# Fitting a nanobody to an Lrp/AsnC family regulator

How does a binder cover exposed phenylalanines when charged side chains lie all around them? It has to shield the greasy rings from water while leaving nearby charges and backbone groups either solvated or paired. That is the problem posed by a patch of helix, loop and strand on this target, an Lrp/AsnC family transcriptional regulator from Weeksellaceae.

The target sequence, which may be one domain of the protein: MFVEIELDTDKIEFIDEIERTFSKVPQIQQCYYVTGEVDFVLVMVVNTMQEYELLTRQLFFSNTNIKRFKTFVNMHTVKNGLQIPIPGK

The starting nanobody: EVQLVESGGGLVQPGRSLTLSCAASGFVDRSMPTGWYRQAPGKQRELVAAIDRYGTDYADSVKGRFTISRDNAKNSIYLQMNSLRPEDTALYYCARLEIENGWMDLVWGQGTQVTVSS

Modelled complex:
């Protein structure tokens, strides 16, 4: 699953708290603080939709700095590459 | 537009009970998660109880004492608070998720004050 998150604040101490909270969650396998209209993009892996809905209550509902979020369920994986090209090599 | 109005707060003695109500005006999707949050002075807002189509969930500090319920015919949720303690003193908020333009928005009420003191 991919999750876009928009925050209700730009204060660095709240952003740092959210980063620390998300980094402790095993189901959040990737977490990016991004530029643009949203603040975070997550890659989440769950066994069931019920597990996901519980996580949204625990992580997103519990944080008053989260304004809204949007969930994308991937239908199938077209490409999944994690190799970073090595400059000069 | 969904608006949430909390009621039932007040001053009560420790060990007593209180029932909070939250009414939603306008159309609500009965399958969407909804719940109660509280904020004590100097603390962040925390989840107290939540209800969705899979069941209920409670903060550890209130398990066995608080019960959330929903009346879909009245578009309302309730929080039964038993065995109240001074640490339960807080501003209590009703909240729900609503879909708007493909987003899941958190919608909050204005809050109702609960004070537990002798």
């Amino acid at each position: 699953m991919f999750v876009e998150i928009e925050l209700d604040t730009d204060k660095i101490e709240f952003i740092d708290e959210i980063e620390r909270t998300f980094s402790k969650v095993p189901q959040i396998q990737q977490c990016y603080y991004v530029t643009g209209e949203v603040d975070f993009v997550l890659v989440m892996v769950v066994n069931t939709m019920q597990e996901y809905e519980l996580l949204t209550r625990q992580l997103f509902f519990s944080n008053t700095n989260i304004k809204r979020f949007k969930t994308f369920v991937n239908m199938h994986t077209v490409k999944n590459g994690l190799q970073i090209p090595i400059p000069g090599k | 537009e969904v608006q949430l109005v909390e009621s039932g707060g007040g001053l009560v003695q420790p060990g007593r009970s209180l029932t909070l109500s939250c009414a939603a005006s306008g159309f609500v999707d009965r399958s969407m998660p909804t719940g109660w949050y509280r904020q004590a002075p100097g603390k962040q807002r925390e989840l107290v109880a939540a209800i969705d189509r899979y069941g209920t969930d409670y903060a550890d500090s209130v398990k066995g004492r608080f019960t959330i319920s929903r009346d879909n015919a009245k578009n309302s949720i309730y929080l039964q608070m038993n065995s109240l303690r001074p640490e339960d003193t807080a501003l209590y908020y009703c909240a729900r998720l609503e879909i708007e333009n493909g987003w899941m928005d958190l919608v909050w009420g204005q809050g109702t004050q609960v004070t537990v003191s002798s």

Residues are numbered sequentially along each chain, without an antibody numbering scheme. All structures and binding effects here are computed rather than measured, and they may be mistaken. Each trial edits the parent sequence, meaning the best binder so far, and is compared with it.

## 1. D52G/G55S

The starting nanobody has no reliable placement on the target, so its contacts are unknown. What happens when D52G/G55S removes an acid from CDR2 and adds a hydroxyl nearby?

The design ranks worse and is set aside. It cannot be placed reliably either, so no contacts explain the result.

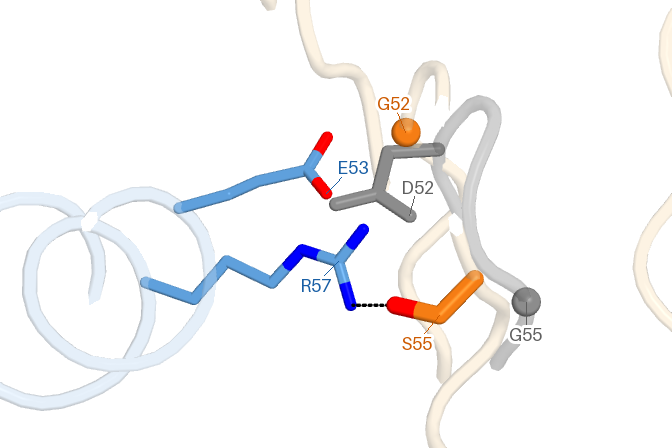
D52G/G55S near target Glu53 and Arg57, with old side chains in gray, new ones in orange and target residues in blue. Throughout, dashed lines are the polar contacts of just the one model drawn; only those that persist from model to model count as bonds in the text.

## 2. G102T/M104L

Binder Gly102 and Met104, in CDR3, also have no known partners. Does it help to give both positions branched side chains with G102T/M104L?

This pair underperforms in silico and is dropped. The binding geometry is still unresolved, which leaves the cause open.

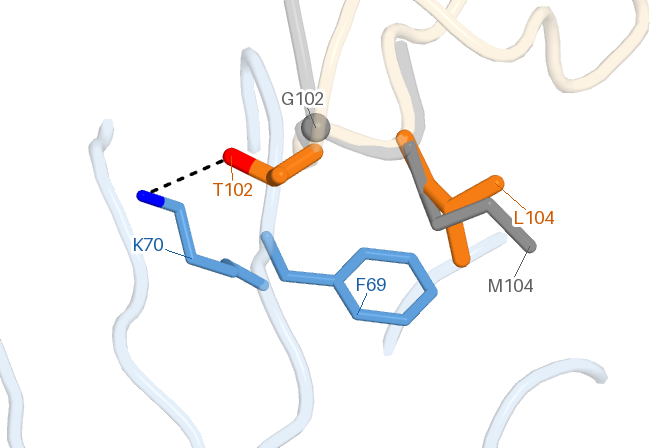
G102T/M104L beside target Phe69 and Lys70.

## 3. G102D/L106R

What if G102D/L106R puts opposite charges into CDR3, replacing a glycine and a leucine whose contacts cannot be assigned?

The modelled interaction gets stronger, and this becomes the parent sequence. A credible complex now appears. Binder Asp102 lies against target Lys70, while binder Arg106 rests on target Phe61 and hydrogen-bonds to the backbone of target Phe60, Phe61, Asn63 and Ile66. Arginine suits the free carbonyls at the end of a helix and may anchor the binder there, although this trial cannot divide the credit between the edits.

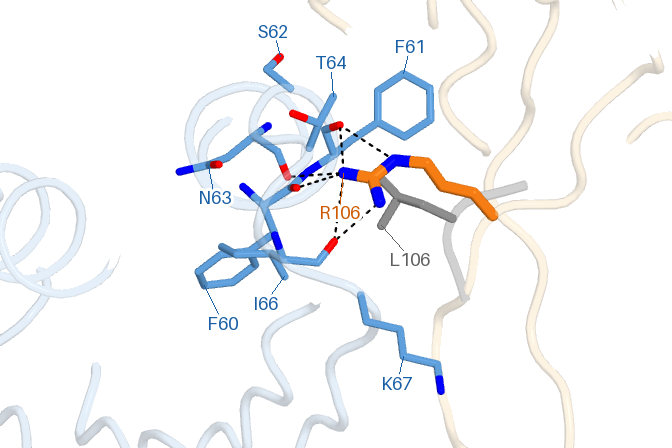
L106R with the target segment from Phe60 to Lys67.

## 4. D57K

Binder Asp57, in CDR2, forms a salt bridge with target Arg57. How does the charge reversal D57K fare?

It ranks worse, so the aspartate stays. The lysine only grazes target Ser62, and binder Pro33 and Ala50 lose their packing against target Arg57, although binder Tyr54 gains contact with target Leu54. Replacing the arginine's partner with a like charge probably unsettles its surroundings.

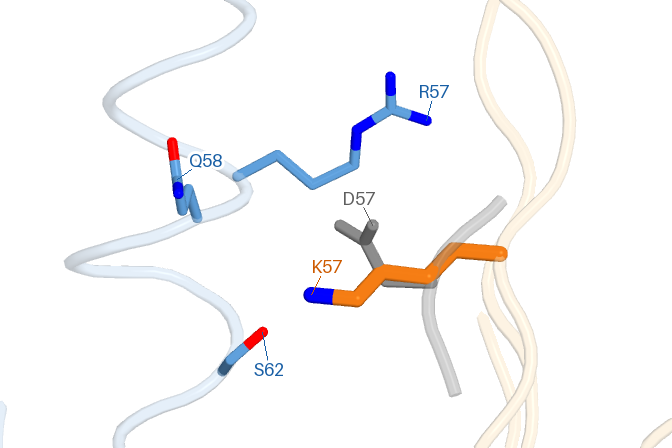
D57K near target Arg57, Gln58 and Ser62.

## 5. D57E

What about D57E, which lengthens the same partner of target Arg57 but keeps it acidic?

The ranking hardly moves, and the parent sequence stands. Binder Glu57 preserves the salt bridge and adds a hydrogen bond to target Ser62, while the backbone of binder Gly55 loses its bond to target Arg57. Charge appears to matter more than length here.

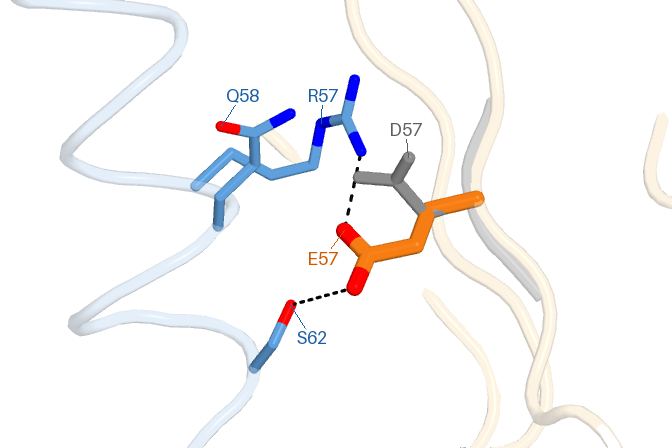
D57E near target Arg57, Gln58 and Ser62.

## 6. R96A/M104E

In CDR3, binder Arg96 just brushes target Phe61, while binder Met104 lies against target Phe69 and shares a backbone hydrogen bond with it. What does R96A/M104E do?

The modelled interaction gets weaker, and neither edit is kept. Both positions retain their contacts, so these offer no explanation. One possibility is the cost of drawing a carboxylate out of water beside an aromatic ring, but losing the arginine could also matter.

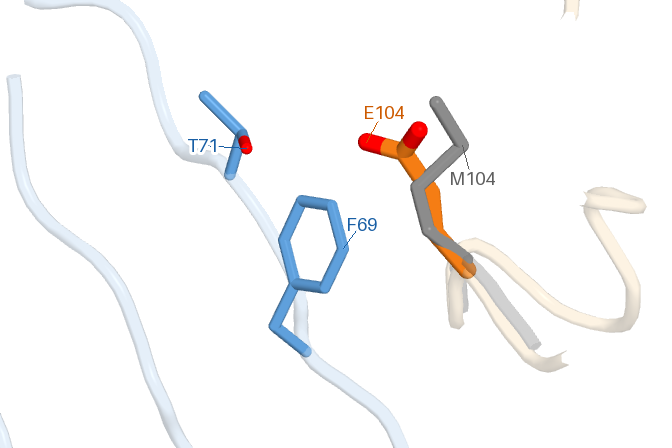
M104E beside target Phe69 and Thr71.

## 7. G55Y/R96M

The backbone of binder Gly55, in CDR2, hydrogen-bonds to target Arg57, and binder Arg96 sits at the fringe of target Phe61. Is the added hydrophobic surface of G55Y/R96M useful?

The variant underperforms in silico and is discarded. Binder Tyr55 meets target Leu54 and Arg57, while binder Met96 stays peripheral. Hydrogen bonds disappear between the binder's Arg45 backbone and target Thr64, and between binder Tyr54 and target Glu53. The new packing may come at the expense of the fit elsewhere.

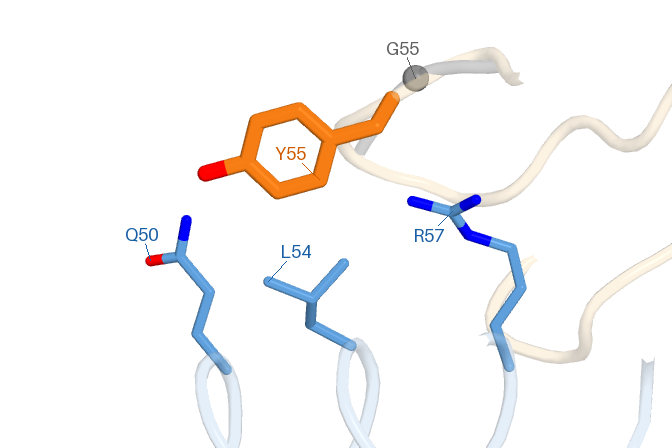
G55Y with target Gln50, Leu54 and Arg57.

## 8. T34E

Binder Thr34, in CDR1, makes only glancing contact with target Phe61. Does introducing a charge with T34E matter?

The design ranks about the same, and the edit is not adopted. The glutamate is just as marginal, which probably explains the tolerance. Elsewhere, binder Ala95 gains contact with target Phe61, and binder Trp103 loses contact with target Glu4.

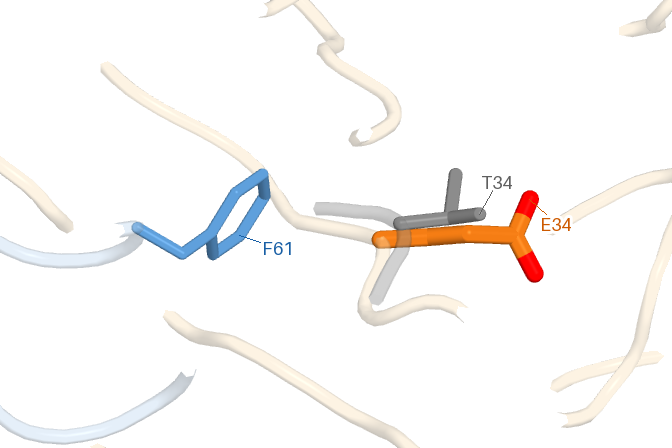
T34E near target Phe61.

## 9. T56Y/M104W

Binder Thr56, in CDR2, scarcely reaches target Arg57, while binder Met104 sits against target Phe69. What follows when T56Y/M104W makes both aromatic?

The modelled interaction is essentially unchanged, so the parent sequence remains. Binder Trp104 keeps the backbone bond and spreads over target Tyr52, Thr56, Phe69 and Thr71, while binder Tyr56 stays at the margin. Any benefit may be offset by losses: binder Gly55 no longer bonds to target Arg57, and binder Trp103 leaves target Glu4.

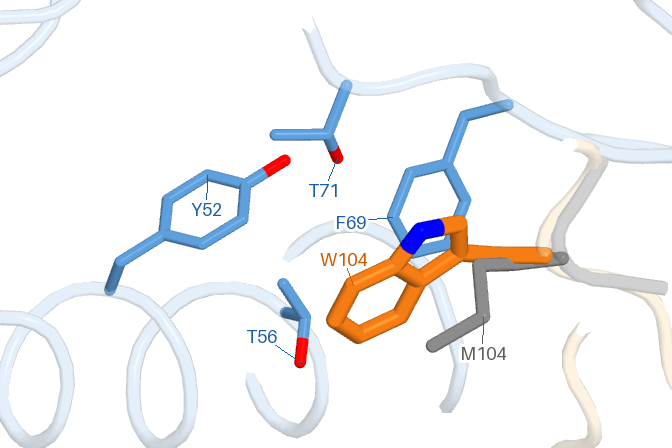
M104W among target Tyr52, Thr56, Phe69 and Thr71.

## 10. T34G/L97K

Binder Leu97, in CDR3, nestles against target Phe61 and Phe69, whereas binder Thr34 only skims the former. How is T34G/L97K received?

It ranks far worse and is rejected, with no dependable complex remaining. A lysine charge forced against the phenylalanines is a likely cause, though the glycine could also loosen the nanobody's own structure.

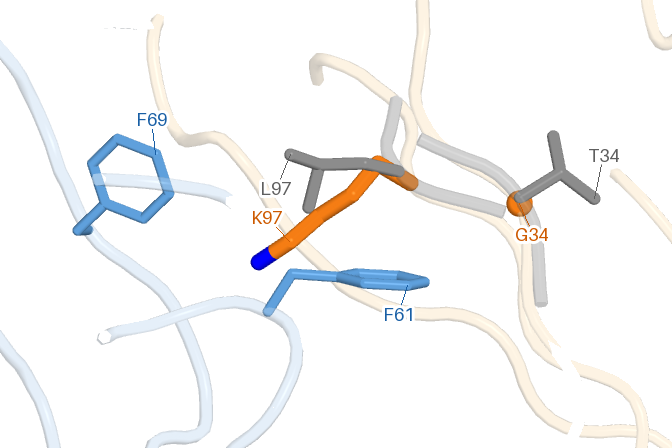
T34G/L97K beside target Phe61 and Phe69.

## 11. Y54R/R106A

Binder Tyr54, in CDR2, lies against target Gln50 and Glu53 and hydrogen-bonds to the latter. Binder Arg106 holds the target backbone around Phe61. What is the effect of Y54R/R106A?

The design underperforms badly in silico and is dropped. It no longer has a trustworthy position on the target. Alanine cannot supply the arginine's hydrogen bonds, which is a plausible reason, but removing the tyrosine may contribute too.

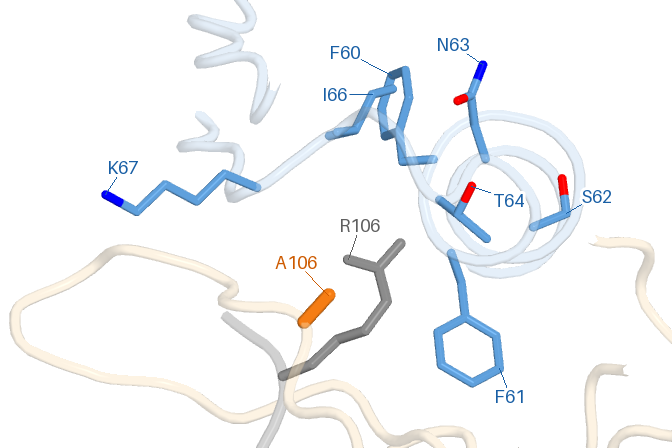
R106A with the target segment from Phe60 to Lys67.

## 12. P33L

Binder Pro33, in CDR1, touches target Arg57 and Phe61. What comes of exchanging its ring for a longer hydrophobic side chain with P33L?

The variant outperforms the parent sequence in silico and replaces it. Leucine keeps both partners, binder Leu47 now meets target Phe61, and binder Asp57 adds packing against target Arg57. A snugger fit around these target residues seems to outweigh the loss of the hydrogen bond from binder Tyr54 to target Glu53.

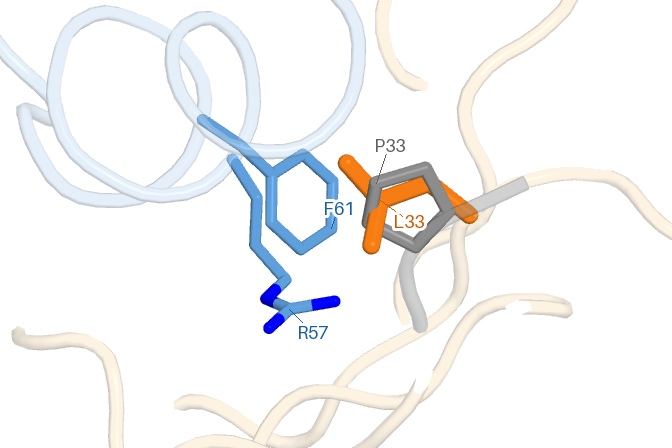
P33L beside target Arg57 and Phe61.

## 13. D52Y

Binder Asp52, in CDR2, lies along target Arg57 and forms a salt bridge with it. Aromatic rings can also pair with arginine, so how does D52Y compare?

It ranks far worse, and the aspartate is retained. The nanobody's placement becomes uncertain, suggesting that this position needs the negative charge, a compact side chain, or both.

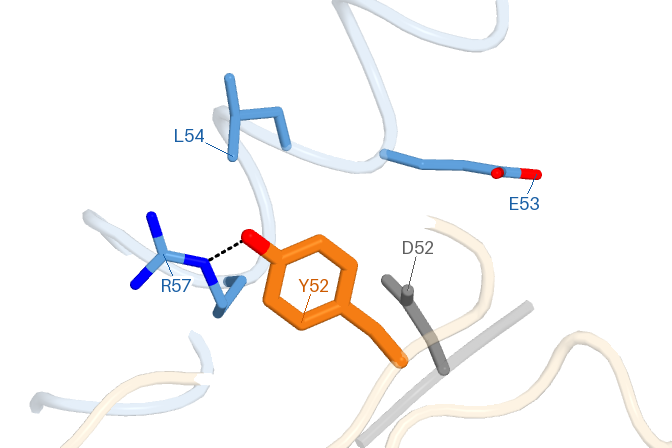
D52Y near target Glu53, Leu54 and Arg57.

## 14. N101H/M104D

In CDR3, binder Asn101 lightly touches target Lys70, and binder Met104 still has its packing and backbone bond with target Phe69. Where does N101H/M104D lead?

The modelled interaction weakens, so the pair is left behind. The contacts are unchanged and do not reveal why. Both acids tried at binder position 104 have accompanied a decline, hinting that negative charge is unwelcome there, though neither is tested alone.

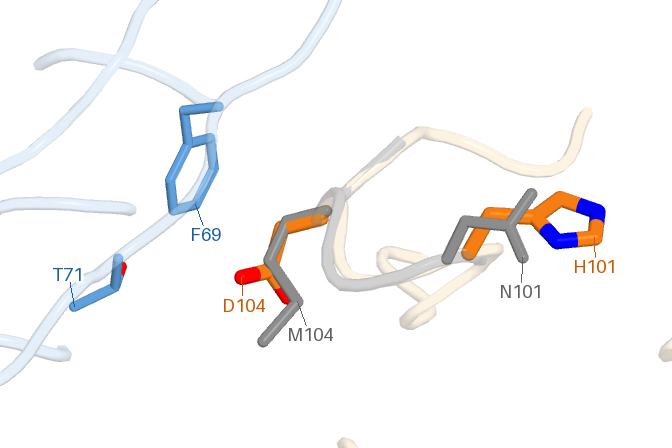
N101H/M104D with target Phe69 and Thr71.

## 15. R106I

Binder Arg106 combines packing against target Phe61 with hydrogen bonds to the neighbouring target backbone. With phenylalanines so close, is the hydrophobic edit R106I a good trade?

Isoleucine ranks worse, and arginine stays. Binder Ile106 contacts target Phe60, Phe61 and Phe69 and makes a backbone-to-backbone bond with target Lys67, but the arginine's network is gone. In the binder framework, Tyr37 loses its bond to target Phe61 and its contact with target Thr64, and Gln44 leaves target Phe14. Hydrophobic packing apparently cannot replace the polar anchor.

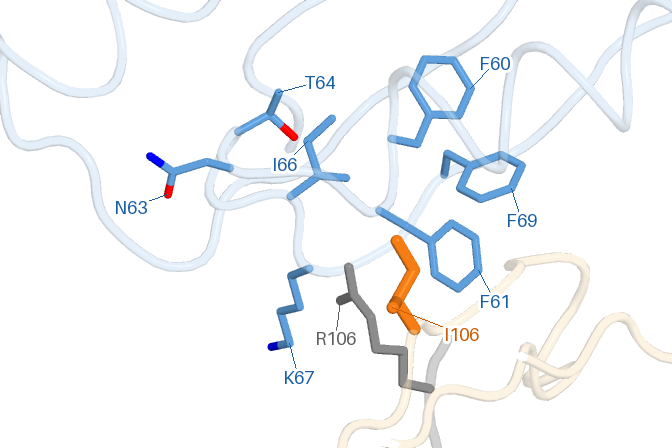
R106I among target residues including Phe60, Phe61, Lys67 and Phe69.

## 16. T56Y/R106Y

Binder Thr56 is at the edge of target Arg57, and binder Arg106 bonds to the backbone around target Phe61. What happens when T56Y/R106Y offers a ring and a hydroxyl at each position?

The design falls far down the ranking and is discarded, with no convincing binding geometry. Since T56Y is tolerated in trial 9, suspicion falls mainly on R106Y, whose lone hydroxyl is unlikely to reproduce arginine's hydrogen bonding.

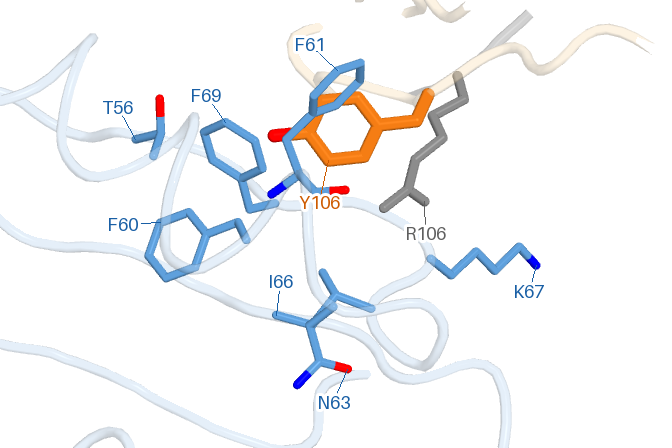
R106Y near target residues including Phe60, Phe61, Asn63 and Ile66.

## 17. T56I/M104W

Binder Thr56 still makes little contact with target Arg57, and binder Met104 still adjoins target Phe69. How does T56I/M104W perform?

It ranks better, and both edits enter the parent sequence. Binder Ile56 remains marginal, and binder Trp104 keeps the packing and backbone bond with target Phe69, so the contacts leave the gain unexplained. Tryptophan may cover that surface more fully. The contrast with trial 9 could reflect either isoleucine in place of tyrosine or the presence of binder Leu33.

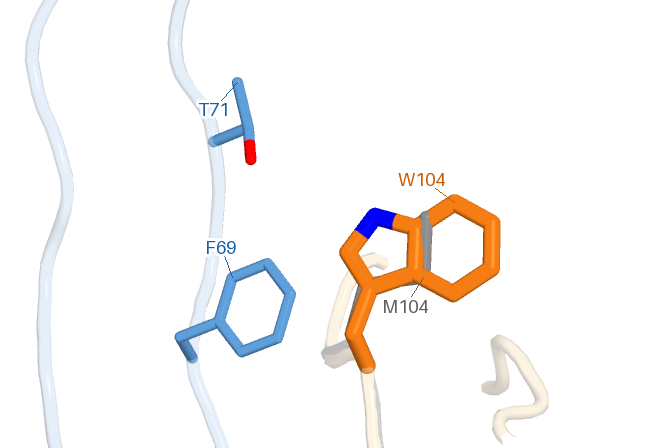
M104W beside target Phe69 and Thr71.

## 18. D105E

Binder Asp105, in CDR3, rests against target Arg68. Does the extra methylene of D105E make a difference?

The modelled interaction gets stronger, and the edit is carried forward. Binder Glu105 contacts target Lys67 as well as Arg68. The longer acid probably fits this basic stretch better, although no salt bridge appears.

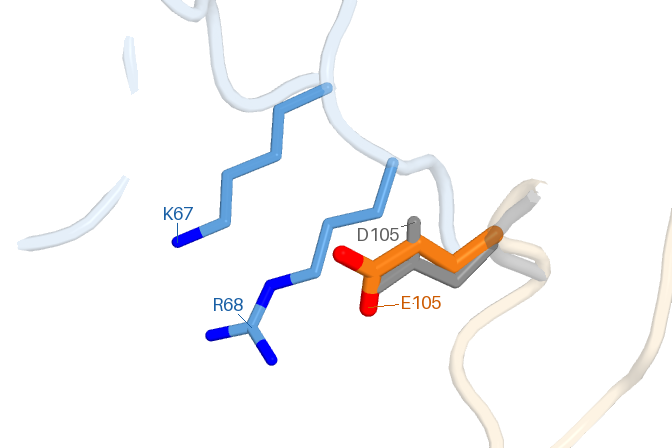
D105E beside target Lys67 and Arg68.

## 19. W104L

Binder Trp104 lies against target Phe69, with their backbones hydrogen-bonded. What happens when W104L makes it smaller but keeps it hydrophobic?

Leucine underperforms in silico, so tryptophan stays. Both kinds of contact survive, but this lone edit shows that the side chain matters, perhaps because the broad indole covers more surface.

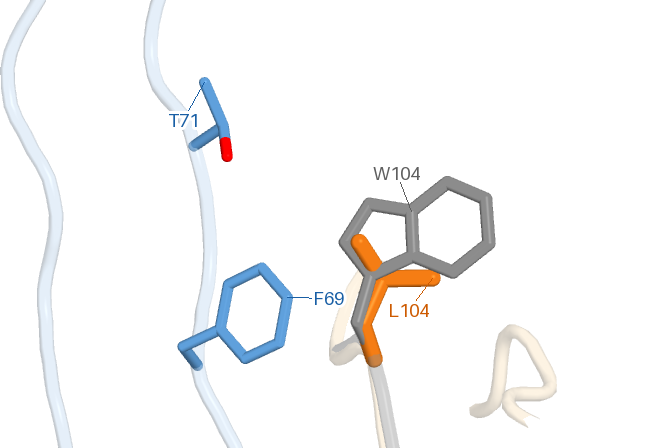
W104L beside target Phe69 and Thr71.

## What the target wants from a binder

The best design comes from trial 18 and carries P33L/T56I/G102D/M104W/D105E/L106R. It ranks far better than the start, and its interface is predicted with moderate confidence.

Its sequence: EVQLVESGGGLVQPGRSLTLSCAASGFVDRSMLTGWYRQAPGKQRELVAAIDRYGIDYADSVKGRFTISRDNAKNSIYLQMNSLRPEDTALYYCARLEIENDWWERVWGQGTQVTVSS

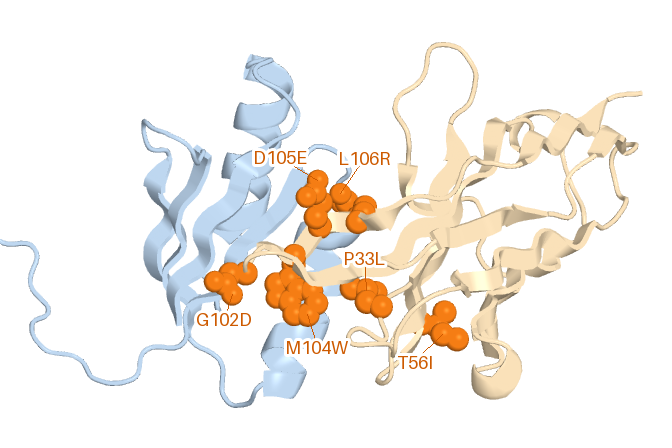
The whole final complex, with the target in pale blue, the binder in pale orange and side chains that differ from the start as orange spheres.

The predictions favor a hydrophobic centre over target Phe61 and Phe69. Binder Leu33, Tyr37, Leu47 and Ala50 gather around the first, Trp103 and Trp104 meet the second, and Leu97 spans both. At binder position 104, the backbone pairs with the target strand, and tryptophan is preferred to leucine.

Around that centre, they favor matched polar partners. Binder Arg106 bonds to the target backbone where helix turns into loop. Acids at binder positions 52 and 57 pair with target Arg57, with either aspartate or glutamate serving at 57, while binder Arg53 pairs with target Glu53. Binder Asp102 and Glu105 face the basic strand bearing target Lys67, Arg68 and Lys70, with the longer acid preferred at 105.

The clearest things to avoid in the binder are replacing Arg106, reversing the charge at 57 and putting a bulky ring at 52. Paired edits also suggest, less firmly, avoiding a positive charge at 97 or an acid at 104. Overall, the predictions favor added hydrophobic bulk only where the backbone anchor and the salt bridges to target Arg57 remain intact.